# Tuning a minibinder against a SlyX homolog

The target is the protein SlyX homolog from Methylobacteriaceae: MSEPDLGARIDALEMRLTEQDAVIDDLNATITAQWRQIDALTRRMTKLVEEIEEAGSRPGSNAPEPPPPHY

The starting minibinder: SEAEERRRARQIVAGMVRSARKALAAVRALKALPPNPGPELQMRLLRRQARQIIRRLVRRARRHRGDPELSGEIRRRVRDLRRELRAVA

Backbone model:
Amino acid sequence: MSEPDLGARIDALEMRLTEQDAVIDDLNATITAQWRQIDALTRRMTKLVEEIEEAGSRPGSNAPEPPPPHY
Amino acid sequence: SEAEERRRARQIVAGMVRSARKALAAVRALKALPPNPGPELQMRLLRRQARQIIRRLVRRARRHRGDPELSGEIRRRVRDLRRELRAVA
Repeated sequence: MSEPDLGARIDALEMRLTEQDAVIDDLNATITAQWRQIDALTRRMTKLVEEIEEAGSRPGSNAPEPPPPHY
Repeated sequence: SEAEERRRARQIVAGMVRSARKALAAVRALKALPPNPGPELQMRLLRRQARQIIRRLVRRARRHRGDPELSGEIRRRVRDLRRELRAVA
């Protein structure tokens, strides 16, 4: 057998690199979906915090009057 | 055979182009998210991956310089990918 077919070896390596790229693509798709989930949760959390703060600052909040002091 | 070698080369090039395009599509998807250091790092790595694939395609076109049809096809793919990369920069 002729020792190296360097072209064939390069082709085999490039095919393996492309297979590895496909694995990286799947991982990137997963990570991207996770960023979307983090963004959605962050927006929901921000909205909830804003609603809590607005409720706490609404006019007409009634605190009970303190009792009169004793002697 | 020579015909088999040309078909194999086209299959390898098609796979490389597909991978580069998937990386650039991921950059576009991440750009739609609010600014955040995590997605920004991921976009930098994806652009680097696409540039590395483009360099490999250029080297492959040089390997096929004796085949103007195949080499020209690869160079057209490189030109398209470079334009797509600039569009998401």

Every structure and change in binding described here is computed, not measured.

## Around the target's Asp11, Glu14 and Asp21

Let's talk about the binder mutations Ile12→Leu/Arg56→Asn. They are predicted to hurt binding badly compared with the starting design, our baseline. Ile12, on helix 1, rests against the target's Asp11 and Met15, while Arg56, on helix 2, lies against target Leu17 and forms a salt bridge with target Asp21. The variant has no reliable binding pose. Asparagine is short and neutral, which may matter, but this round cannot separate the two mutations. Neither is kept.

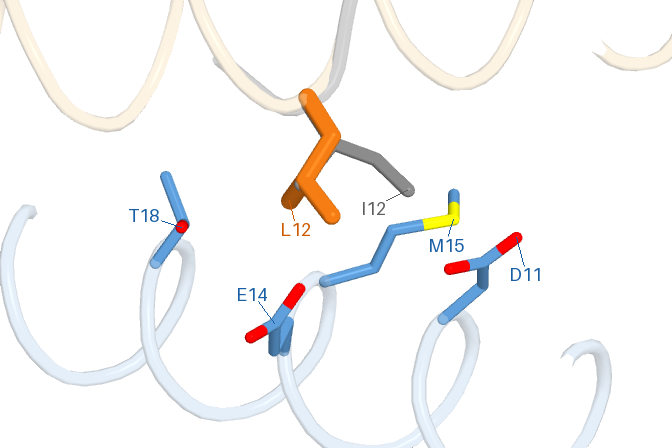
Ile12→Leu laid onto the baseline pose, with the old side chain in gray, the new one in orange, and target Asp11, Glu14, Met15 and Thr18 in blue. The close-ups each come from a single predicted structure, whose polar contacts are dashed; some don't hold up in repeat predictions, and the text doesn't count them.

Note that Arg8→Gln/Met16→Ile is expected to weaken the complex greatly. Both helix 1 residues only graze the target, Arg8 at its Asp11 and Met16 at its Glu14 and Thr18. Such light contacts don't explain why the variant fails to settle into a clear pose. The baseline stays.

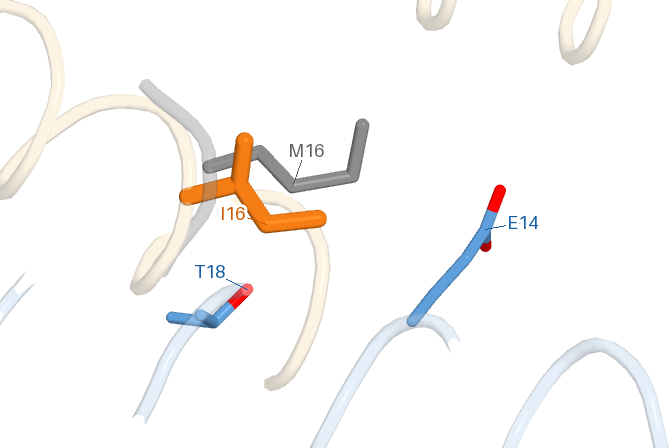
Met16→Ile overlaid on the baseline pose, beside target Glu14 and Thr18.

In silico, Arg56→Gln should lower affinity sharply. Position 56 now changes alone, and that is enough to leave the binder's placement uncertain. Glutamine can form hydrogen bonds, but it lacks the charge and reach that probably suit arginine to target Asp21 and Leu17. Arg56 stays.

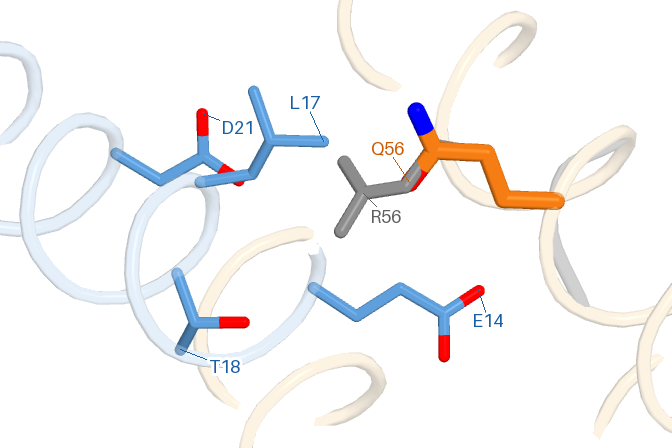
Arg56→Gln overlaid on the baseline pose, with target Glu14, Leu17, Thr18 and Asp21.

With Arg60→Lys present, the binder's hold is predicted to loosen. Arg60, on helix 2, forms salt bridges with target Asp11 and Glu14, and the lysine variant has no dependable pose. Since the charge is preserved, shape may be the issue: arginine's broad guanidinium group can span neighboring carboxylates more readily than lysine's amine. The mutation is dropped.

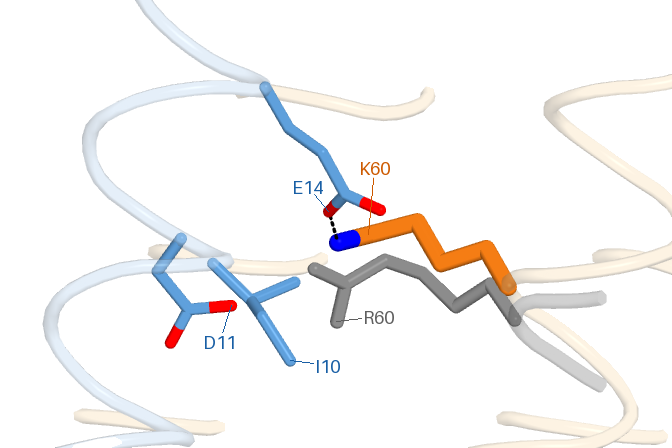
Arg60→Lys beside target Ile10, Asp11 and Glu14.

## Along the binder's helices

Consider Ala29→Arg, which leaves predicted binding about the same. On helix 1, the alanine brushes target Thr32 and Arg36, and the arginine only skims Arg36. Elsewhere, binder Met16 settles against target Glu14 and binder Gln49 gains a hydrogen bond to target Asp21. Meanwhile, binder Gln42 loses its hydrogen bond to target Thr32, and Arg56 its salt bridge. These shifts may cancel out, and the baseline keeps alanine.

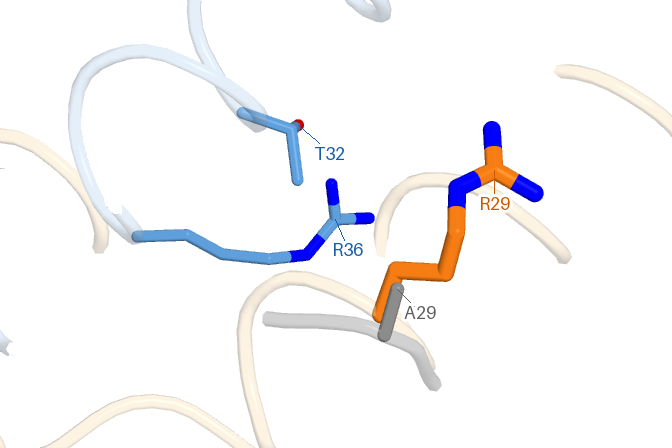
Ala29→Arg beside target Thr32 and Arg36.

Leu46→Val/Arg63→Lys is expected to make the complex much weaker. On helix 2, Leu46 leans on target Asn28. Arg63 hydrogen-bonds to the backbone of target Gly7, lies against target Ile10 and pairs with target Asp11. The variant cannot be placed with confidence. Both replacements are shorter and may fail to reach their partners, though neither can be singled out. Both are discarded.

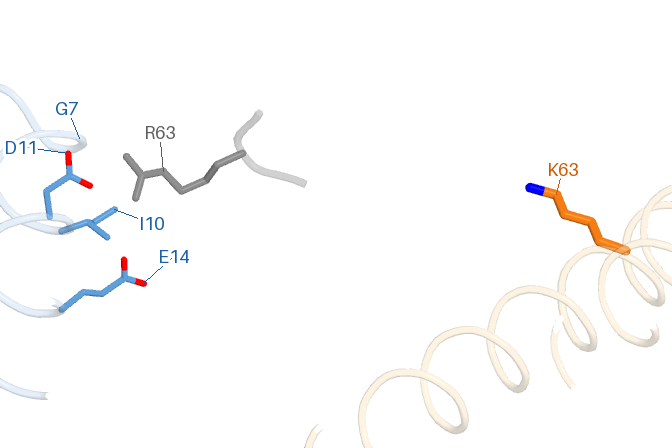
Arg63→Lys laid onto the baseline pose, with target Gly7, Ile10, Asp11 and Glu14.

By computation, Arg60→Glu should lower affinity steeply. A negative side chain replaces the positive one that bridged target Asp11 and Glu14, and no convincing pose emerges. Repulsion would plausibly explain why glutamate fares even worse than lysine. The baseline keeps Arg60.

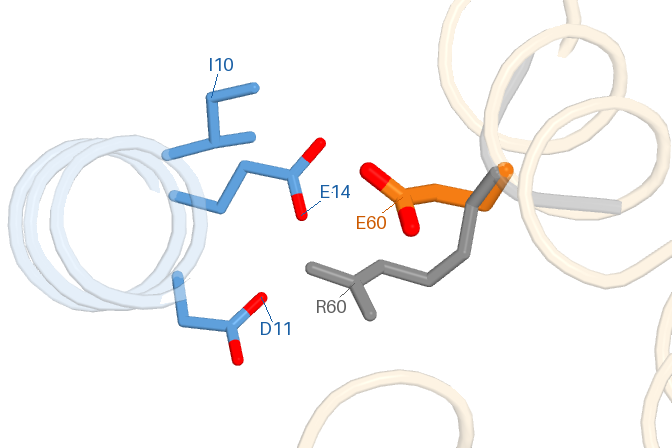
Arg60→Glu laid onto the baseline pose, with target Ile10, Asp11 and Glu14.

Once Arg63→Pro is in place, the modelled hold loosens drastically. Proline cannot reproduce arginine's bonds to target Gly7 and Asp11, and with no backbone amide hydrogen it tends to disrupt helices. Either effect could account for the lack of a reliable pose. Arg63 stays.

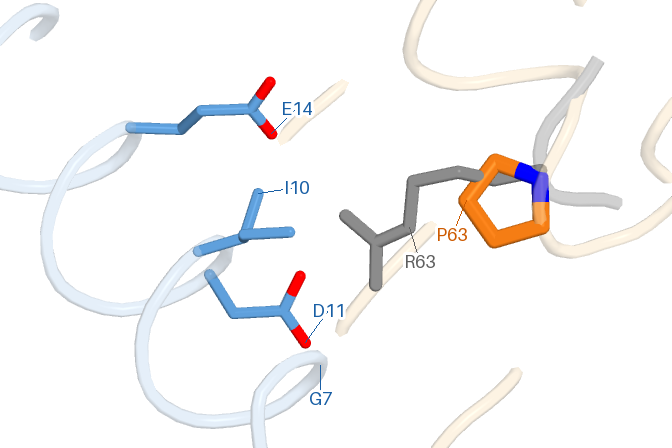
Arg63→Pro overlaid on the baseline pose, near target Gly7, Ile10, Asp11 and Glu14.

## Between the target's Asp21 and Arg36

Let's turn to Leu33→Pro, which is predicted to hurt binding severely. Leu33 sits in the loop after helix 1, nestled against target Trp35 and Arg36. With proline, the binder finds no clear position. The small ring offers less nonpolar reach and restricts the backbone, so it may spoil both the packing and the loop's shape. It is not kept.

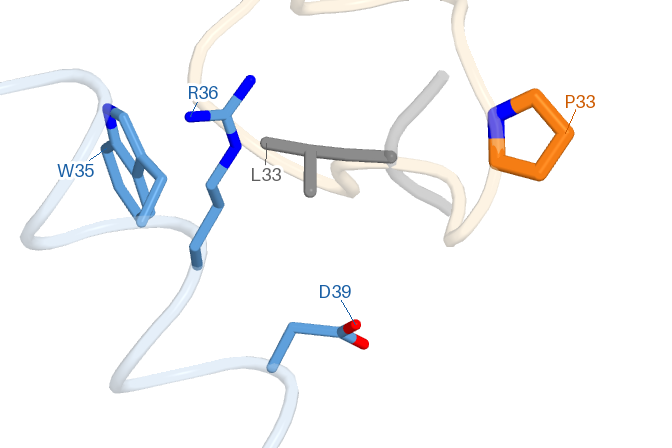
Leu33→Pro laid onto the baseline pose, with target Trp35, Arg36 and Asp39.

Note that Leu30→Glu is expected to weaken the complex greatly. Leu30, on helix 1, presses against target Thr32, while the variant yields no trustworthy pose. Burying a carboxylate means stripping away its water, a cost this spot probably cannot repay. The leucine stays.

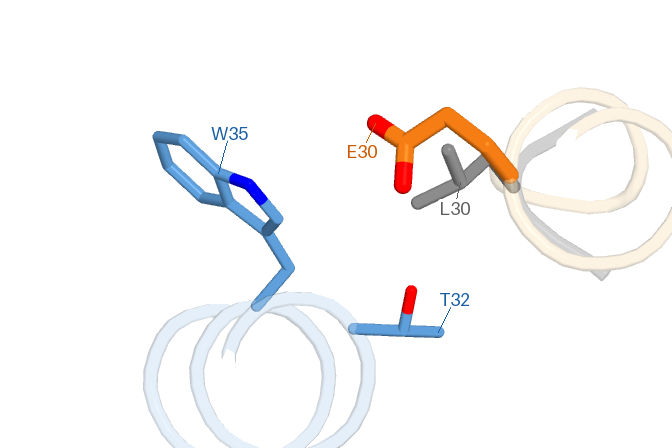
Leu30→Glu overlaid on the baseline pose, beside target Thr32 and Trp35.

In silico, Arg56→Ser should cut affinity sharply. Serine is too small to mimic arginine's contacts with target Leu17 and Asp21, and the pose is again uncertain. Asparagine, glutamine and serine are all polar, so polarity without length or positive charge seems insufficient here. The baseline is unchanged.

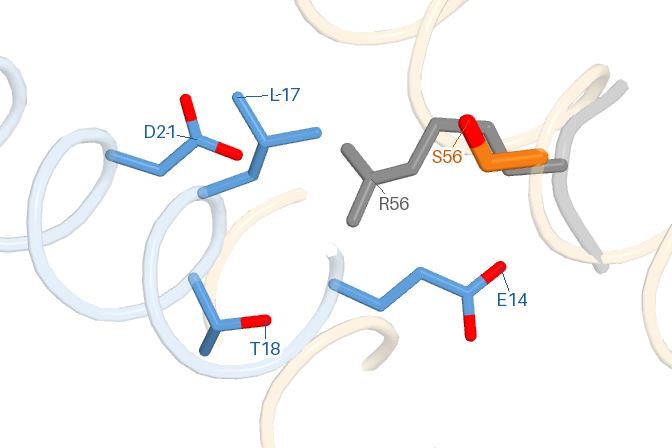
Arg56→Ser with target Glu14, Leu17, Thr18 and Asp21.

With Leu33→Glu present, the binder's grip is predicted to loosen. Glutamate could in principle pair with target Arg36, but no dependable pose appears, and leucine's nonpolar fit against target Trp35 and Arg36 is probably worth more. The setback is smaller than with proline, perhaps because glutamate leaves the backbone freer. Leu33 stays.

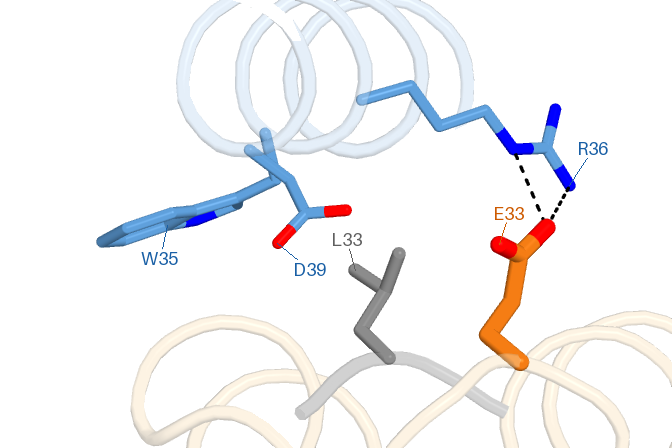
Leu33→Glu beside target Trp35, Arg36 and Asp39.

Let's talk about Ala26→Asn. It helps predicted binding. The alanine, on helix 1, makes no lasting contact with the target, whereas asparagine reaches its Asn28 and hydrogen-bonds to its Thr32. A modest amide side chain appears well matched to this polar, uncharged patch. The variant becomes the baseline.

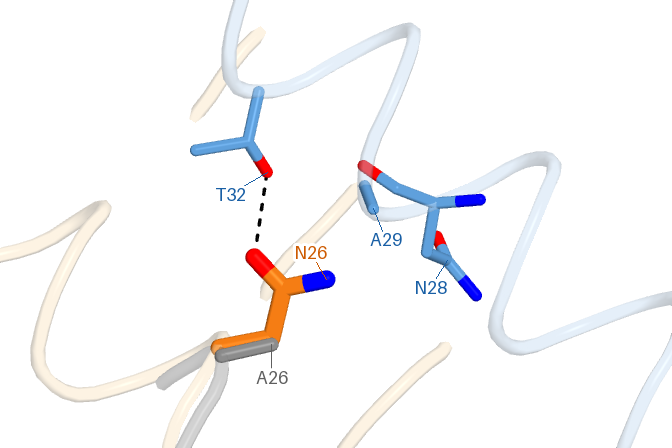
Ala26→Asn with target Asn28, Ala29 and Thr32.

Ala32→Glu/Gln49→Arg is expected to strengthen the complex. Binder position 32, on helix 1, has no persistent target contact before or after. On helix 2, Gln49 only skims target Asp21, Ile24, Asp25 and Asn28. Arg49 forms salt bridges with both aspartates, lies against Asp21 and Ile24, and hydrogen-bonds to the Asp21 backbone, although binder Arg8 loses a salt bridge to target Asp11. The new arginine is a plausible explanation, but neither mutation is tested alone. Both join Asn26 in the baseline.

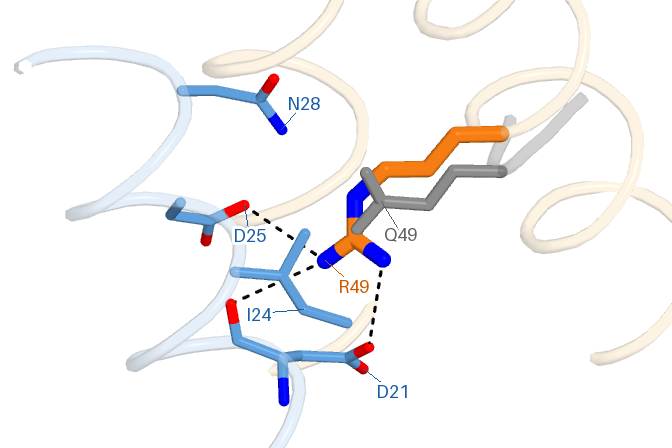
Gln49→Arg with target Asp21, Ile24, Asp25 and Asn28.

## Around the target's Thr32 and Trp35

In silico, Pro39→Ala should raise affinity. Both residues sit against target Trp35 from near the start of helix 2. With alanine, the binder's loop residue Asn36 also meets that tryptophan, while binder Gln42 gives up hydrogen bonds to target Thr32, Trp35 and the Asn28 backbone. Removing proline's constraint may let the loop fit the aromatic ring better. Ala39 is carried forward.

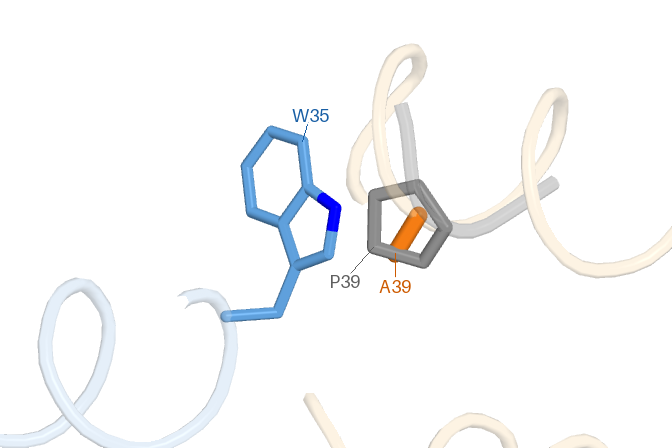
Pro39→Ala beside target Trp35.

When Asn26→Arg is present, the modelled hold loosens. Arginine trades the hydrogen bond to target Thr32 for a salt bridge with target Asp25 and contact with target Asn28 and Ala29. Binder Gln42 regains its hydrogen bonds, but binder Ser19 and Arg49 lose their bonds to Asp25, and binder Leu30 parts from target Trp35. The newcomer may be competing for an aspartate that is already well served. Asn26 stays.

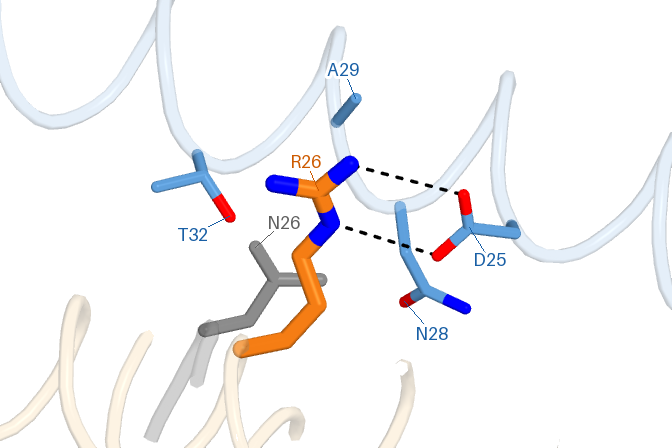
Asn26→Arg with target Asp25, Asn28, Ala29 and Thr32.

Consider Leu33→Ile, which makes no real difference to predicted binding. Isoleucine touches target Trp35, Arg36 and Asp39 just as leucine does in the baseline, though binder Pro34 slips away from Asp39. Set beside proline and glutamate, this suggests that nonpolar bulk matters more here than exact branching. The baseline keeps leucine.

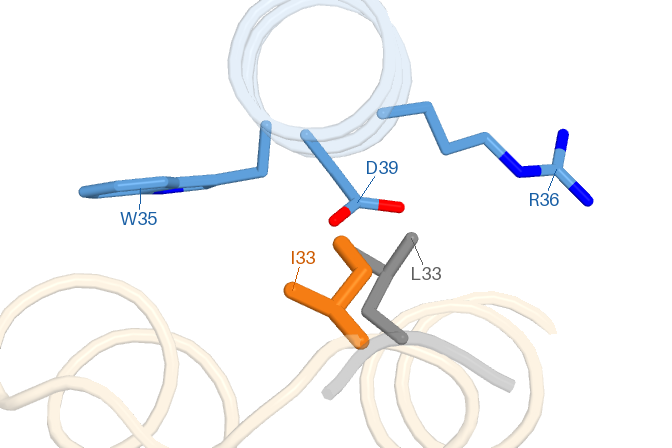
Leu33→Ile beside target Trp35, Arg36 and Asp39.

Note that Gly38→Leu is expected to weaken the complex. At the start of helix 2, glycine hardly reaches target Trp35, whereas leucine rests against it, and binder Arg8 recovers its salt bridge with target Asp11. These added contacts don't explain the decline. Perhaps the turn into the helix needs glycine's flexibility. The mutation is dropped.

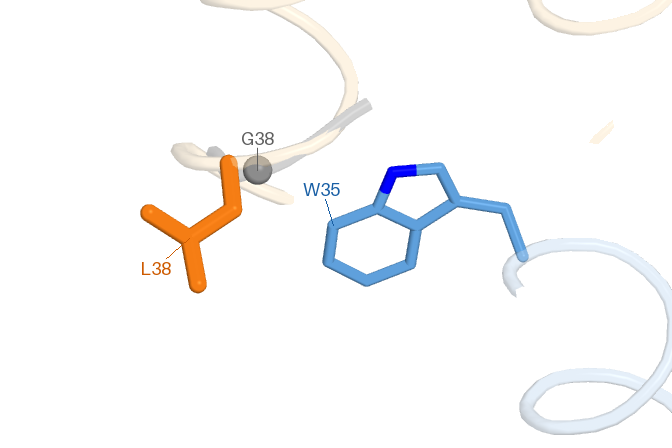
Gly38→Leu beside target Trp35.

## The interface as a whole

The best design carries Ala26→Asn/Ala32→Glu/Pro39→Ala/Gln49→Arg. It is predicted to bind far better than the start, with a confidently modelled interface.

Its sequence: SEAEERRRARQIVAGMVRSARKALANVRALKELPPNPGAELQMRLLRRRARQIIRRLVRRARRHRGDPELSGEIRRRVRDLRRELRAVA

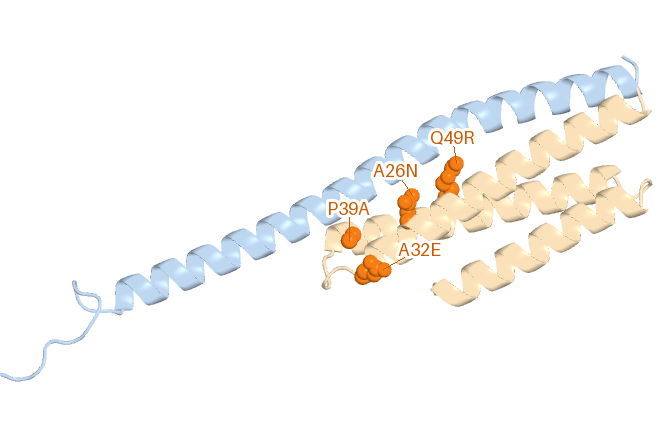
The whole final complex, with the target in pale blue, the binder in pale orange and the side chains that differ from the start as orange spheres.

The predictions favor a row of arginines on the binder's helix 2, facing the target's acidic stripe. Arg63 and Arg60 meet target Asp11, with Arg60 also reaching Glu14, while Arg56 and Arg49 meet target Asp21, with Arg49 also reaching Asp25. The evidence is most direct at 56 and 60, and at 60 even lysine falls short.

Farther along, they favor a compact hydrogen-bonding residue at binder position 26 for target Thr32, then nonpolar side chains around target Trp35: leucine at 30, leucine or isoleucine at 33, and alanine at 39, with glycine retained at 38. Binder Ile12, Ser19, Gln42 and Leu46 add contacts, though none is tested alone.

The changes to avoid, by these predictions, are shortening the arginines or reversing their charge, placing glutamate at 30 or 33, introducing proline at 33 or 63, and crowding target Asp25 with another arginine from position 26. A new contact seems to pay off only when it suits the backbone and the interactions already around it.